The target is an OmpA family protein from an unclassified Psychrobacter.

Target sequence, possibly a single domain of the protein: MIKLNPCCQIRRYYNLGDKPVTITGHTDNVGNPTANLALSNDRAEAVKQYLIGRNIDATRLSTTGKGDADPIASNDNEEGRTRNRRIEFTLEE

Starting nanobody, numbered sequentially along the chain: QVQLQESGGGLVQAGGSLRLSCAASGNIDGIDAMGWYRQAPGKERELVAGITFSGRKLYADSVKGRFTISRDNAKNTVYLQMNSLKPEDTAVYYCAVDERTNFFTFNYERYWGQGTQVTVSS

Co-folded model of the target and the binder:
């Protein structure tokens, strides 16, 4: 699952049970790792607040940032860097 | 599309100050983070300062206490006040803006300014 529709996918998982959902922020590798970690955390938190405003239960949502540690594409070109600048949603067990 | 207009670079003596400005225009509703990066010849582009969506300010260790980033949200403009400049601050400074793509995916497009030269002489 590379990308999810956040509002529709979150509501679908909510209807299937109480499972927690982790919102993970990611950056490309431009800049420094500490700043990228902080940016990724802030992105995840902004998405959490957006979902809470759309009536997703806050107690199901947790956030984490990975900075530039988990790329899914090459950081050597802008297309890959754009794919790395992203949010991911996962179900926790 | 986001367009960026940079200004404020130049030549300054060590110990001096400069203020950089970067105004964003175009499709601004999705702006997430704004900031400044720099690149000296032969070096990789590095973060200088950034402002996140929530207003958190981030600084490279080499500029903390000397540089101040700020944003005017009404004008969609980010500023970098650079004080106590040193020769090692000499670089091309680039404004960067991240725009959140809103098709129920949370990818972020990055836009770069053209760059402005900052030269600090001894």
């Amino acid at each position: 699952m590379i990308k999810l529709n956040p509002c529709c996918q979150i509501r679908r998982y909510y209807n299937l049970g109480d499972k927690p959902v982790t919102i993970t922020g990611h950056t490309d590798n431009v800049g420094n790792p500490t700043a990228n970690l902080a940016l990724s955390n802030d992105r995840a938190e902004a998405v959490k607040q957006y979902l809470i405003g759309r009536n997703i239960d806050a107690t199901r949502l947790s956030t984490t940032g990975k900075g530039d540690a988990d790329p899914i594409a090459s950081n050597d070109n802008e297309e890959g860097r754009t794919r790395n600048r992203r949010i991911e949603f996962t179900l926790e067990e | 599309q986001v367009q960026l207009q940079e200004s404020g670079g130049g030549l300054v003596q060590a110990g001096g100050s400069l203020r950089l400005s970067c105004a964003a225009s175009g499709n601004i509703d999705g702006i997430d983070a704004m900031g400044w990066y720099r690149q000296a010849p032969g070096k990789e582009r590095e973060l200088v300062a950034g402002i996140t969506f929530s207003g958190r300010k981030l600084y490279a260790d080499s500029v903390k206490g000397r540089f101040t980033i700020s944003r005017d949200n009404a004008k969609n403009t980010v500023y970098l006040q650079m004080n106590s400049l040193k020769p090692e601050d000499t670089a091309v400074y680039y404004c960067a803006v991240d725009e959140r793509t809103n098709f129920f995916t949370f990818n972020y497009e990055r836009y770069w300014g053209q760059g402005t030269q900052v030269t600090v002489s001894s």

All structures and binding changes described here are computed predictions, not laboratory measurements.

## Step 1: E109->Y

In the binder's CDR3 loop, E109 lies near the target's E78, another negative charge. If E109->Y is applied, predicted binding falls sharply. The variant has no reliable placement on the target, so its contacts cannot be read. Removing an apparent repulsion is not enough, and the glutamate may be useful on a surface that also carries several arginines.

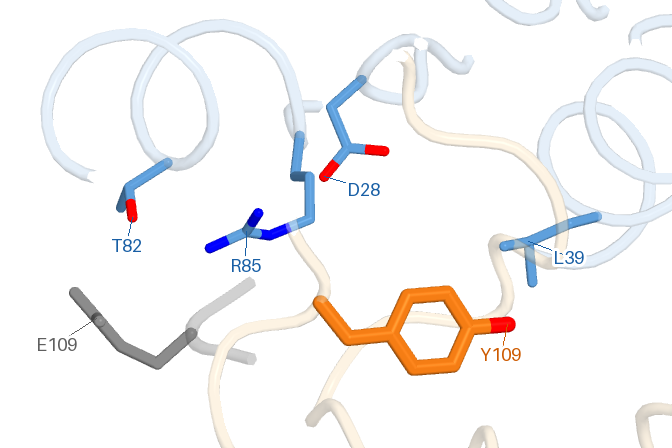
E109->Y laid onto the earlier design's pose near target D28, L39, T82 and R85, with the old side chain gray, the new one orange and target residues blue. Throughout, dashed lines are the polar contacts of just the one model drawn; some don't hold up in repeat predictions, and the text doesn't count them.

## Step 2: D98->E

The binder's D98, also in CDR3, forms a salt bridge with R43 on a target helix. For modelled binding, D98->E is unfavorable. No dependable pose emerges. Glutamate keeps the charge but is one carbon longer, which suggests that the bridge depends on where the carboxylate sits.

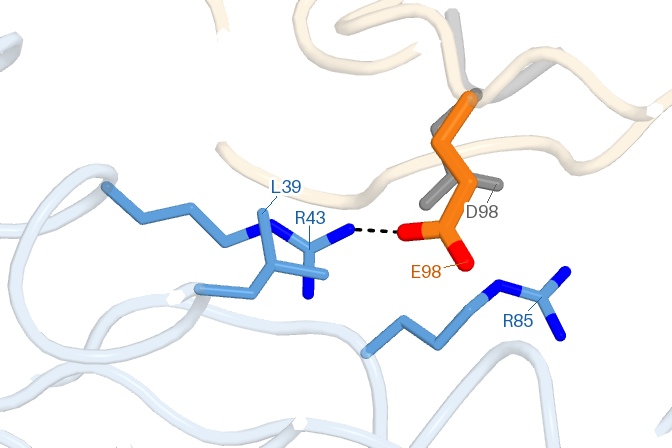
D98->E beside target L39, R43 and R85.

## Step 3: Y108->W

Y108 in CDR3 rests against the target's R43, R85, R86 and I87, and its backbone hydrogen-bonds to R85. The Y108->W substitution greatly reduces predicted affinity. The binder's position becomes uncertain. Tryptophan is still aromatic, but its double ring may be too broad for the space that tyrosine occupies.

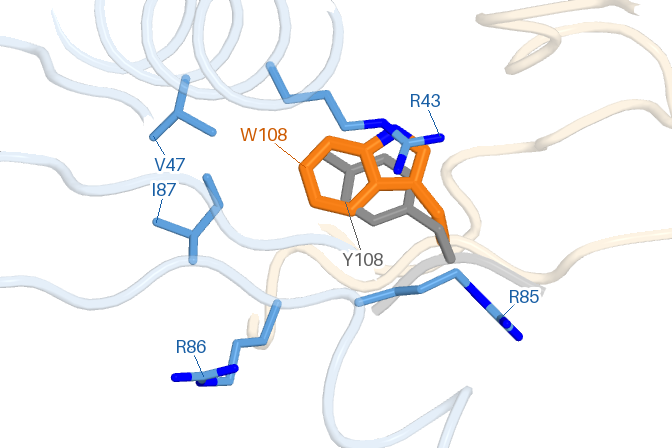
Y108->W among target R43, V47, R85, R86 and I87.

## Step 4: Y108->L

The same tyrosine, lying against target R43 and the R85 to I87 stretch, now becomes leucine. This mutant's computed binding is much diminished. Again the complex is poorly defined. With both a larger and a smaller hydrophobic residue faring badly, the site probably favors tyrosine's particular shape, and perhaps its hydroxyl.

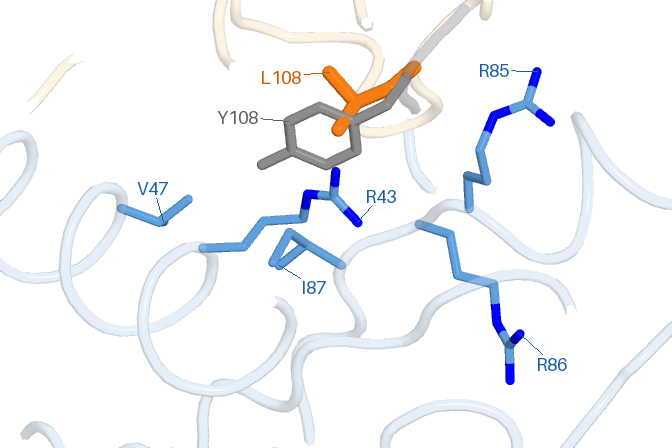
Y108->L with target R43, V47, R85, R86 and I87.

## Step 5: R110->Q

The binder's R110, in CDR3, makes a salt bridge with target D28 and leans on R85, although it shares a positive charge with nearby R85 and R43. R110->Q seems to hurt predicted binding badly. No trustworthy arrangement is found. Glutamine removes the repulsion but gives up the salt bridge and the flat guanidinium group, which may be worth more.

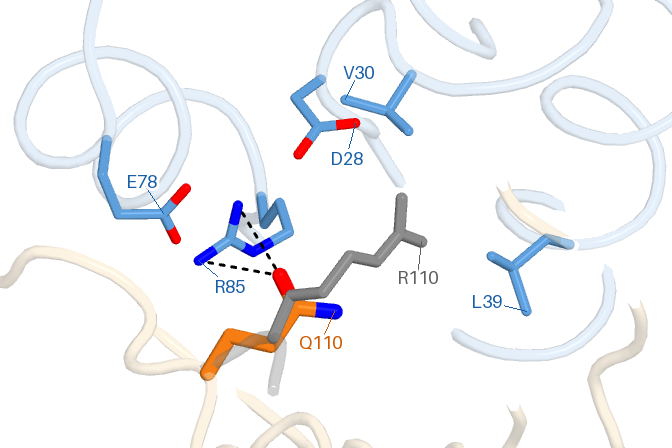
R110->Q near target D28, V30, L39, E78 and R85.

## Step 6: E109->F

This swap puts phenylalanine in place of the binder glutamate near target E78. With E109->F applied, expected binding drops steeply. The model cannot settle on a pose. Since tyrosine fares similarly, the hydroxyl is unlikely to be the issue, and either the lost charge or the added ring could be responsible.

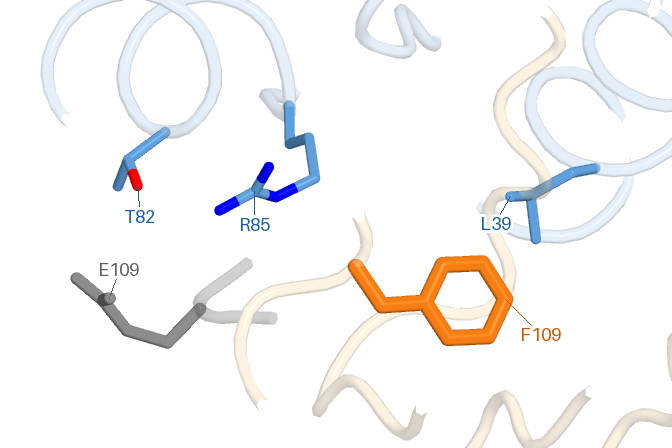
E109->F laid onto the earlier design's pose, with target L39, T82 and R85.

## Step 7: R110->G

Glycine removes the whole binder side chain that pairs with target D28 and touches R85. The prediction for R110->G is strongly unfavorable. The binding geometry is left unresolved. As with glutamine, the loss of arginine's reach and charge is a plausible cause, and glycine may also loosen the loop.

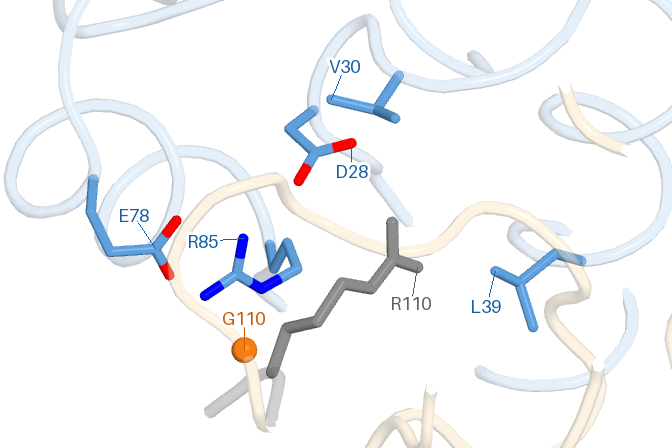
R110->G near target D28, V30, L39, E78 and R85.

## Step 8: F53->S

F53, in the binder's CDR2, rests on A46 of the target helix that also carries R43. The F53->S substitution enhances predicted affinity and is carried forward in the working design.

S53 only grazes A46, while the binder's L58 gains contact with target L39. Alanine offers a large ring little surface to bury, so removing the ring probably costs little and may let CDR2 sit more closely along the helix.

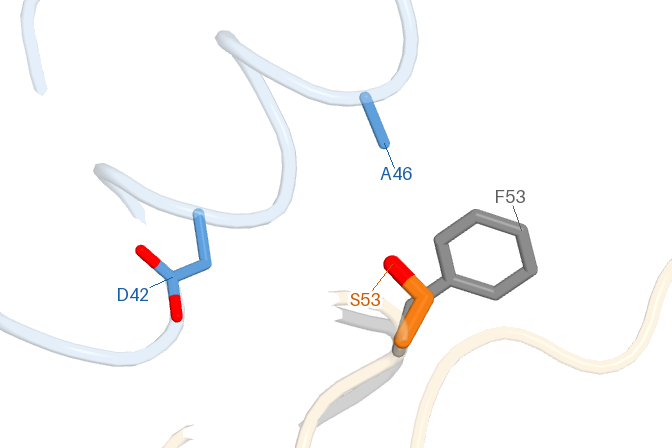
F53->S beside target D42 and A46.

## Step 9: D98->W

In the working design, now carrying S53, the binder's D98 still pairs with target R43. The D98->W mutant shows greatly diminished binding in the model. It has no credible docked position. Tryptophan can stack on arginine, but here it removes a salt bridge and adds bulk where even glutamate appears to fit poorly.

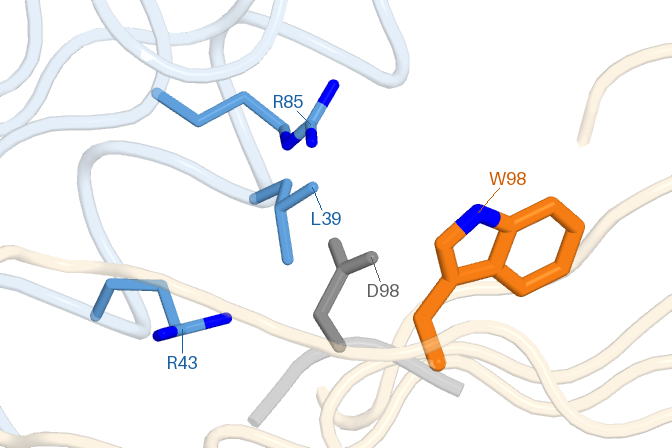
D98->W beside target L39, R43 and R85.

## Step 10: F106->S

F106 in CDR3 contacts the target's P6, V47, I87 and F89, and makes a backbone-to-backbone hydrogen bond with I87 on a strand. F106->S appears to help predicted binding, and it joins F53->S in the working design.

S106 keeps the P6 contact and the backbone bond but gives up the rest, while the binder's R56 gains contact with target A38. Shedding hydrophobic contacts would ordinarily be costly. In this design, however, the binder's F103 lies against target I10, V47, Y50 and F89, covering part of the same patch. A small residue at 106 may leave room for that ring while preserving the strand pairing.

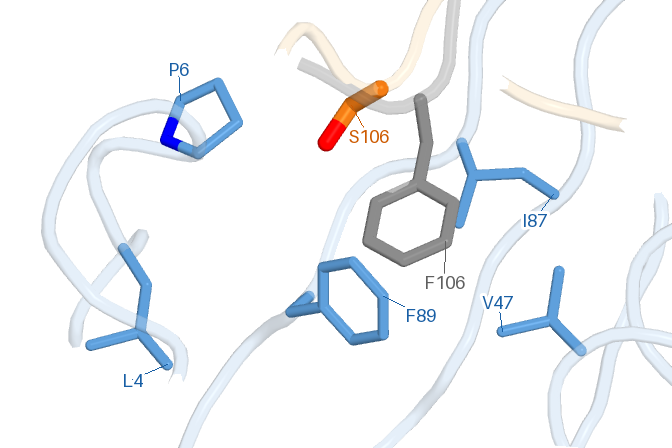
F106->S with target L4, P6, V47, I87 and F89.

## Step 11: R56->Y

R56 in CDR2 lies against A38 on the target helix. If R56->Y is applied, modelled binding goes down markedly.

Y56 still touches A38, but the pose shifts. The binder's D32 loses its close fit against R43 and approaches the like-charged D42, L58 leaves L39, and the backbone of E99 loses a hydrogen bond to R43. Binder F104 gains contact with I10 and R110 pairs with D28, evidently without compensating. The rigid ring may disturb the fit along the helix in a way that flexible arginine does not.

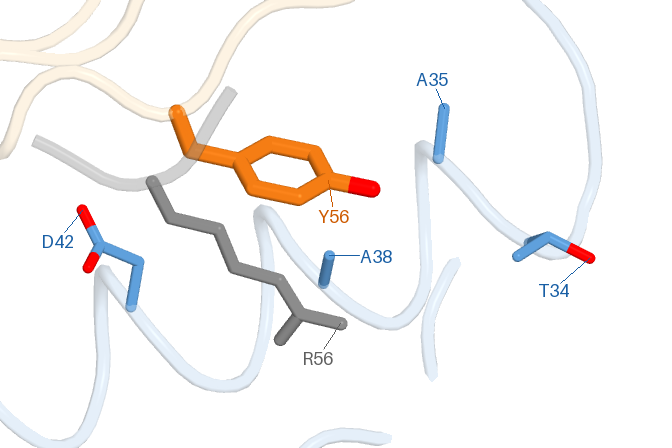
R56->Y beside target T34, A35, A38 and D42.

## Step 12: D98->E

The swap from step 2 returns with both serines in place, and the binder's D98 still bridging to target R43. This time D98->E is strongly unfavorable for computed binding. Once more no convincing complex forms. The same direction in two backgrounds supports the inference that this position needs a short acid.

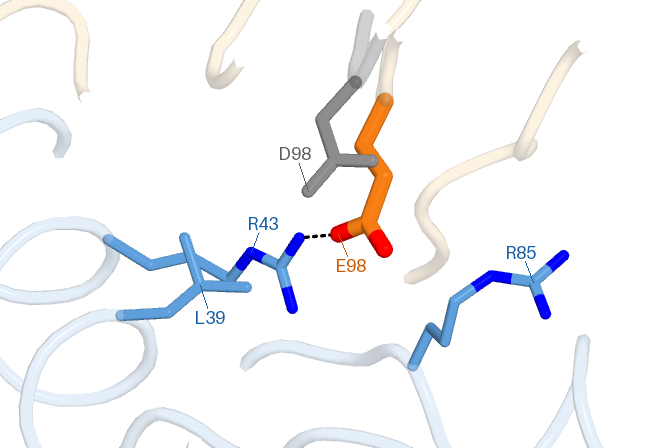
D98->E in the working design, with target L39, R43 and R85.

## Step 13: Y108->A

The binder's Y108 now donates a hydrogen bond to the backbone of target H26, besides touching R43, R85 and R86 and bonding to R85 through its own backbone. The Y108->A substitution sharply reduces expected affinity. The binder cannot be placed with confidence. Alanine could in principle keep the backbone bonds, so the side chain is probably what holds this segment in position.

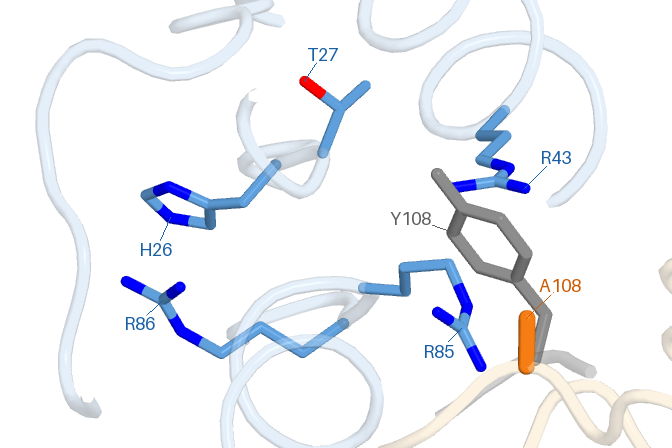
Y108->A among target H26, T27, R43, R85 and R86.

## Step 14: N107->R

N107 in CDR3 hydrogen-bonds to the backbone of target T82, R83 and R85, where a helix gives way to a loop. In the N107->R mutant, predicted binding is severely diminished.

R107 loses those bonds and lies against R83, a like charge. Binder D32, R56 and L58 also lose contacts with R43, A38 and L39, respectively. Binder L47 gains contact with G31, Y108 with I87 and R110 with D28. The likely problem is the exchange of a short, well-fitted amide for a long positive side chain on an already positive surface.

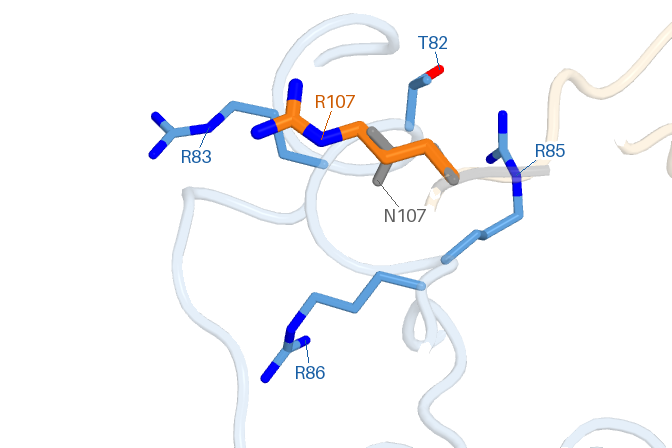
N107->R beside target T82, R83, R85 and R86.

## Step 15: D29->F

D29, in the binder's CDR1, has no consistent contact with the target. D29->F seems to hurt modelled binding considerably.

F29 finds no steady partner either. Elsewhere, binder D32 and E99 lose contacts with R43 and L58 leaves L39, while F104 meets I10, Y108 meets I87 and R110 pairs with D28. The effect is presumably indirect, perhaps through the shape of CDR1, which also carries D32.

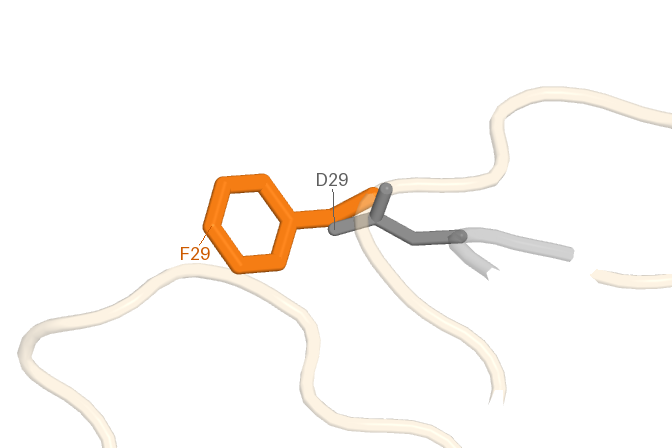
D29->F, with no target residue close enough to be drawn.

## Step 16: Y108->S

Serine replaces the binder tyrosine that reaches target H26 and lies against R43, R85 and R86. With Y108->S, computed binding goes far down. No well-defined pose results. Serine has a hydroxyl but lacks the ring that carries it toward H26. Together with tryptophan, leucine and alanine, it suggests that the site needs tyrosine's combination of shape, reach and polarity.

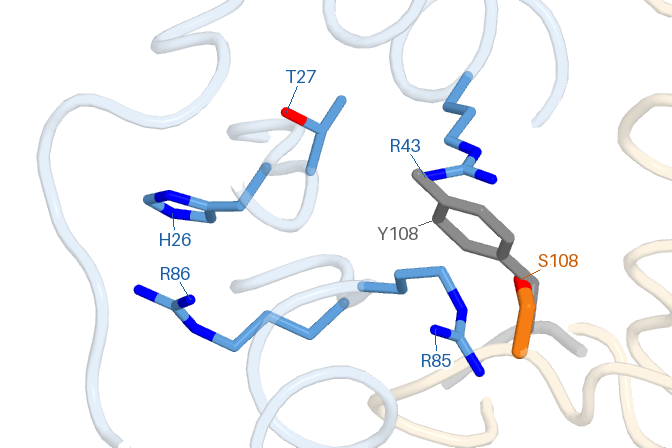
Y108->S among target H26, T27, R43, R85 and R86.

## Step 17: T105->S

T105 in CDR3 makes no lasting contact with the target, and serine differs from it only by a methyl group. For predicted binding, T105->S is highly unfavorable.

S105 brushes target P6 and binder R110 pairs with D28, while binder T101 loses contact with I87. These small changes do not explain so large an effect, though threonine's branched side chain may help shape the loop.

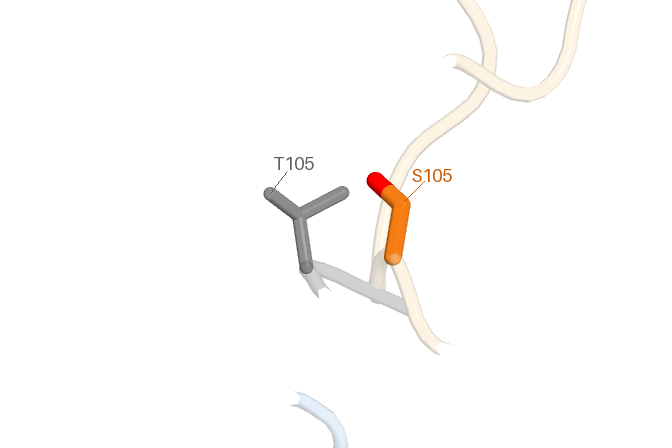
T105->S, with no target residue near enough to be shown.

## What the target favors

The best design carries F53->S + F106->S. It is predicted to bind far better than the starting nanobody, with moderate confidence in the modelled interface.

Final sequence: QVQLQESGGGLVQAGGSLRLSCAASGNIDGIDAMGWYRQAPGKERELVAGITSSGRKLYADSVKGRFTISRDNAKNTVYLQMNSLKPEDTAVYYCAVDERTNFFTSNYERYWGQGTQVTVSS

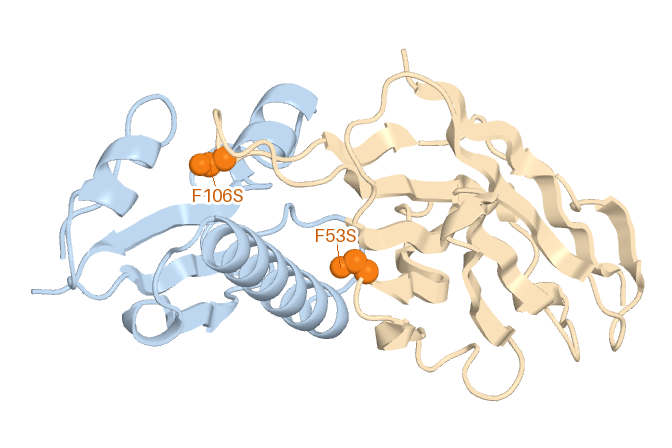
The final complex, with the target pale blue, the binder pale orange and the side chains that differ from the start as orange spheres.

The predictions favor a binder that grips both the helix around target R43 and the segment from T82 to I87. At R43, they favor a short acid at binder position 98, supported by a salt bridge from D32 and hydrogen bonds from T101 and the E99 backbone. Along the same helix, binder T52 and S54 hydrogen-bond to D42, while R56 and L58 lie against A38 and L58 also reaches A35 and L39. Serine is preferred to phenylalanine at 53.

On the other segment, the favored residues are serine at 106, whose backbone pairs with I87, asparagine at 107 to bond with the target backbone, and tyrosine at 108. Binder E109 and R110 are best kept charged. In the final model, E109 forms a salt bridge with R85 and R110 leans on that same residue. The bridge from R110 to D28 is absent and reappears in several poorer variants, so it is no guide to a better design.

Hydrophobic contact comes from binder F103 on the patch around V47 and F89, F104 on C7, and framework Y37 and W112 on V30, although no swap tests these positions. The predictions argue against lengthening the acid at 98, placing a positive charge at 107 beside target R83, or introducing aromatic rings at 29, 56, 98 or 109. They also favor keeping T105, which appears to matter despite having no steady contact with the target.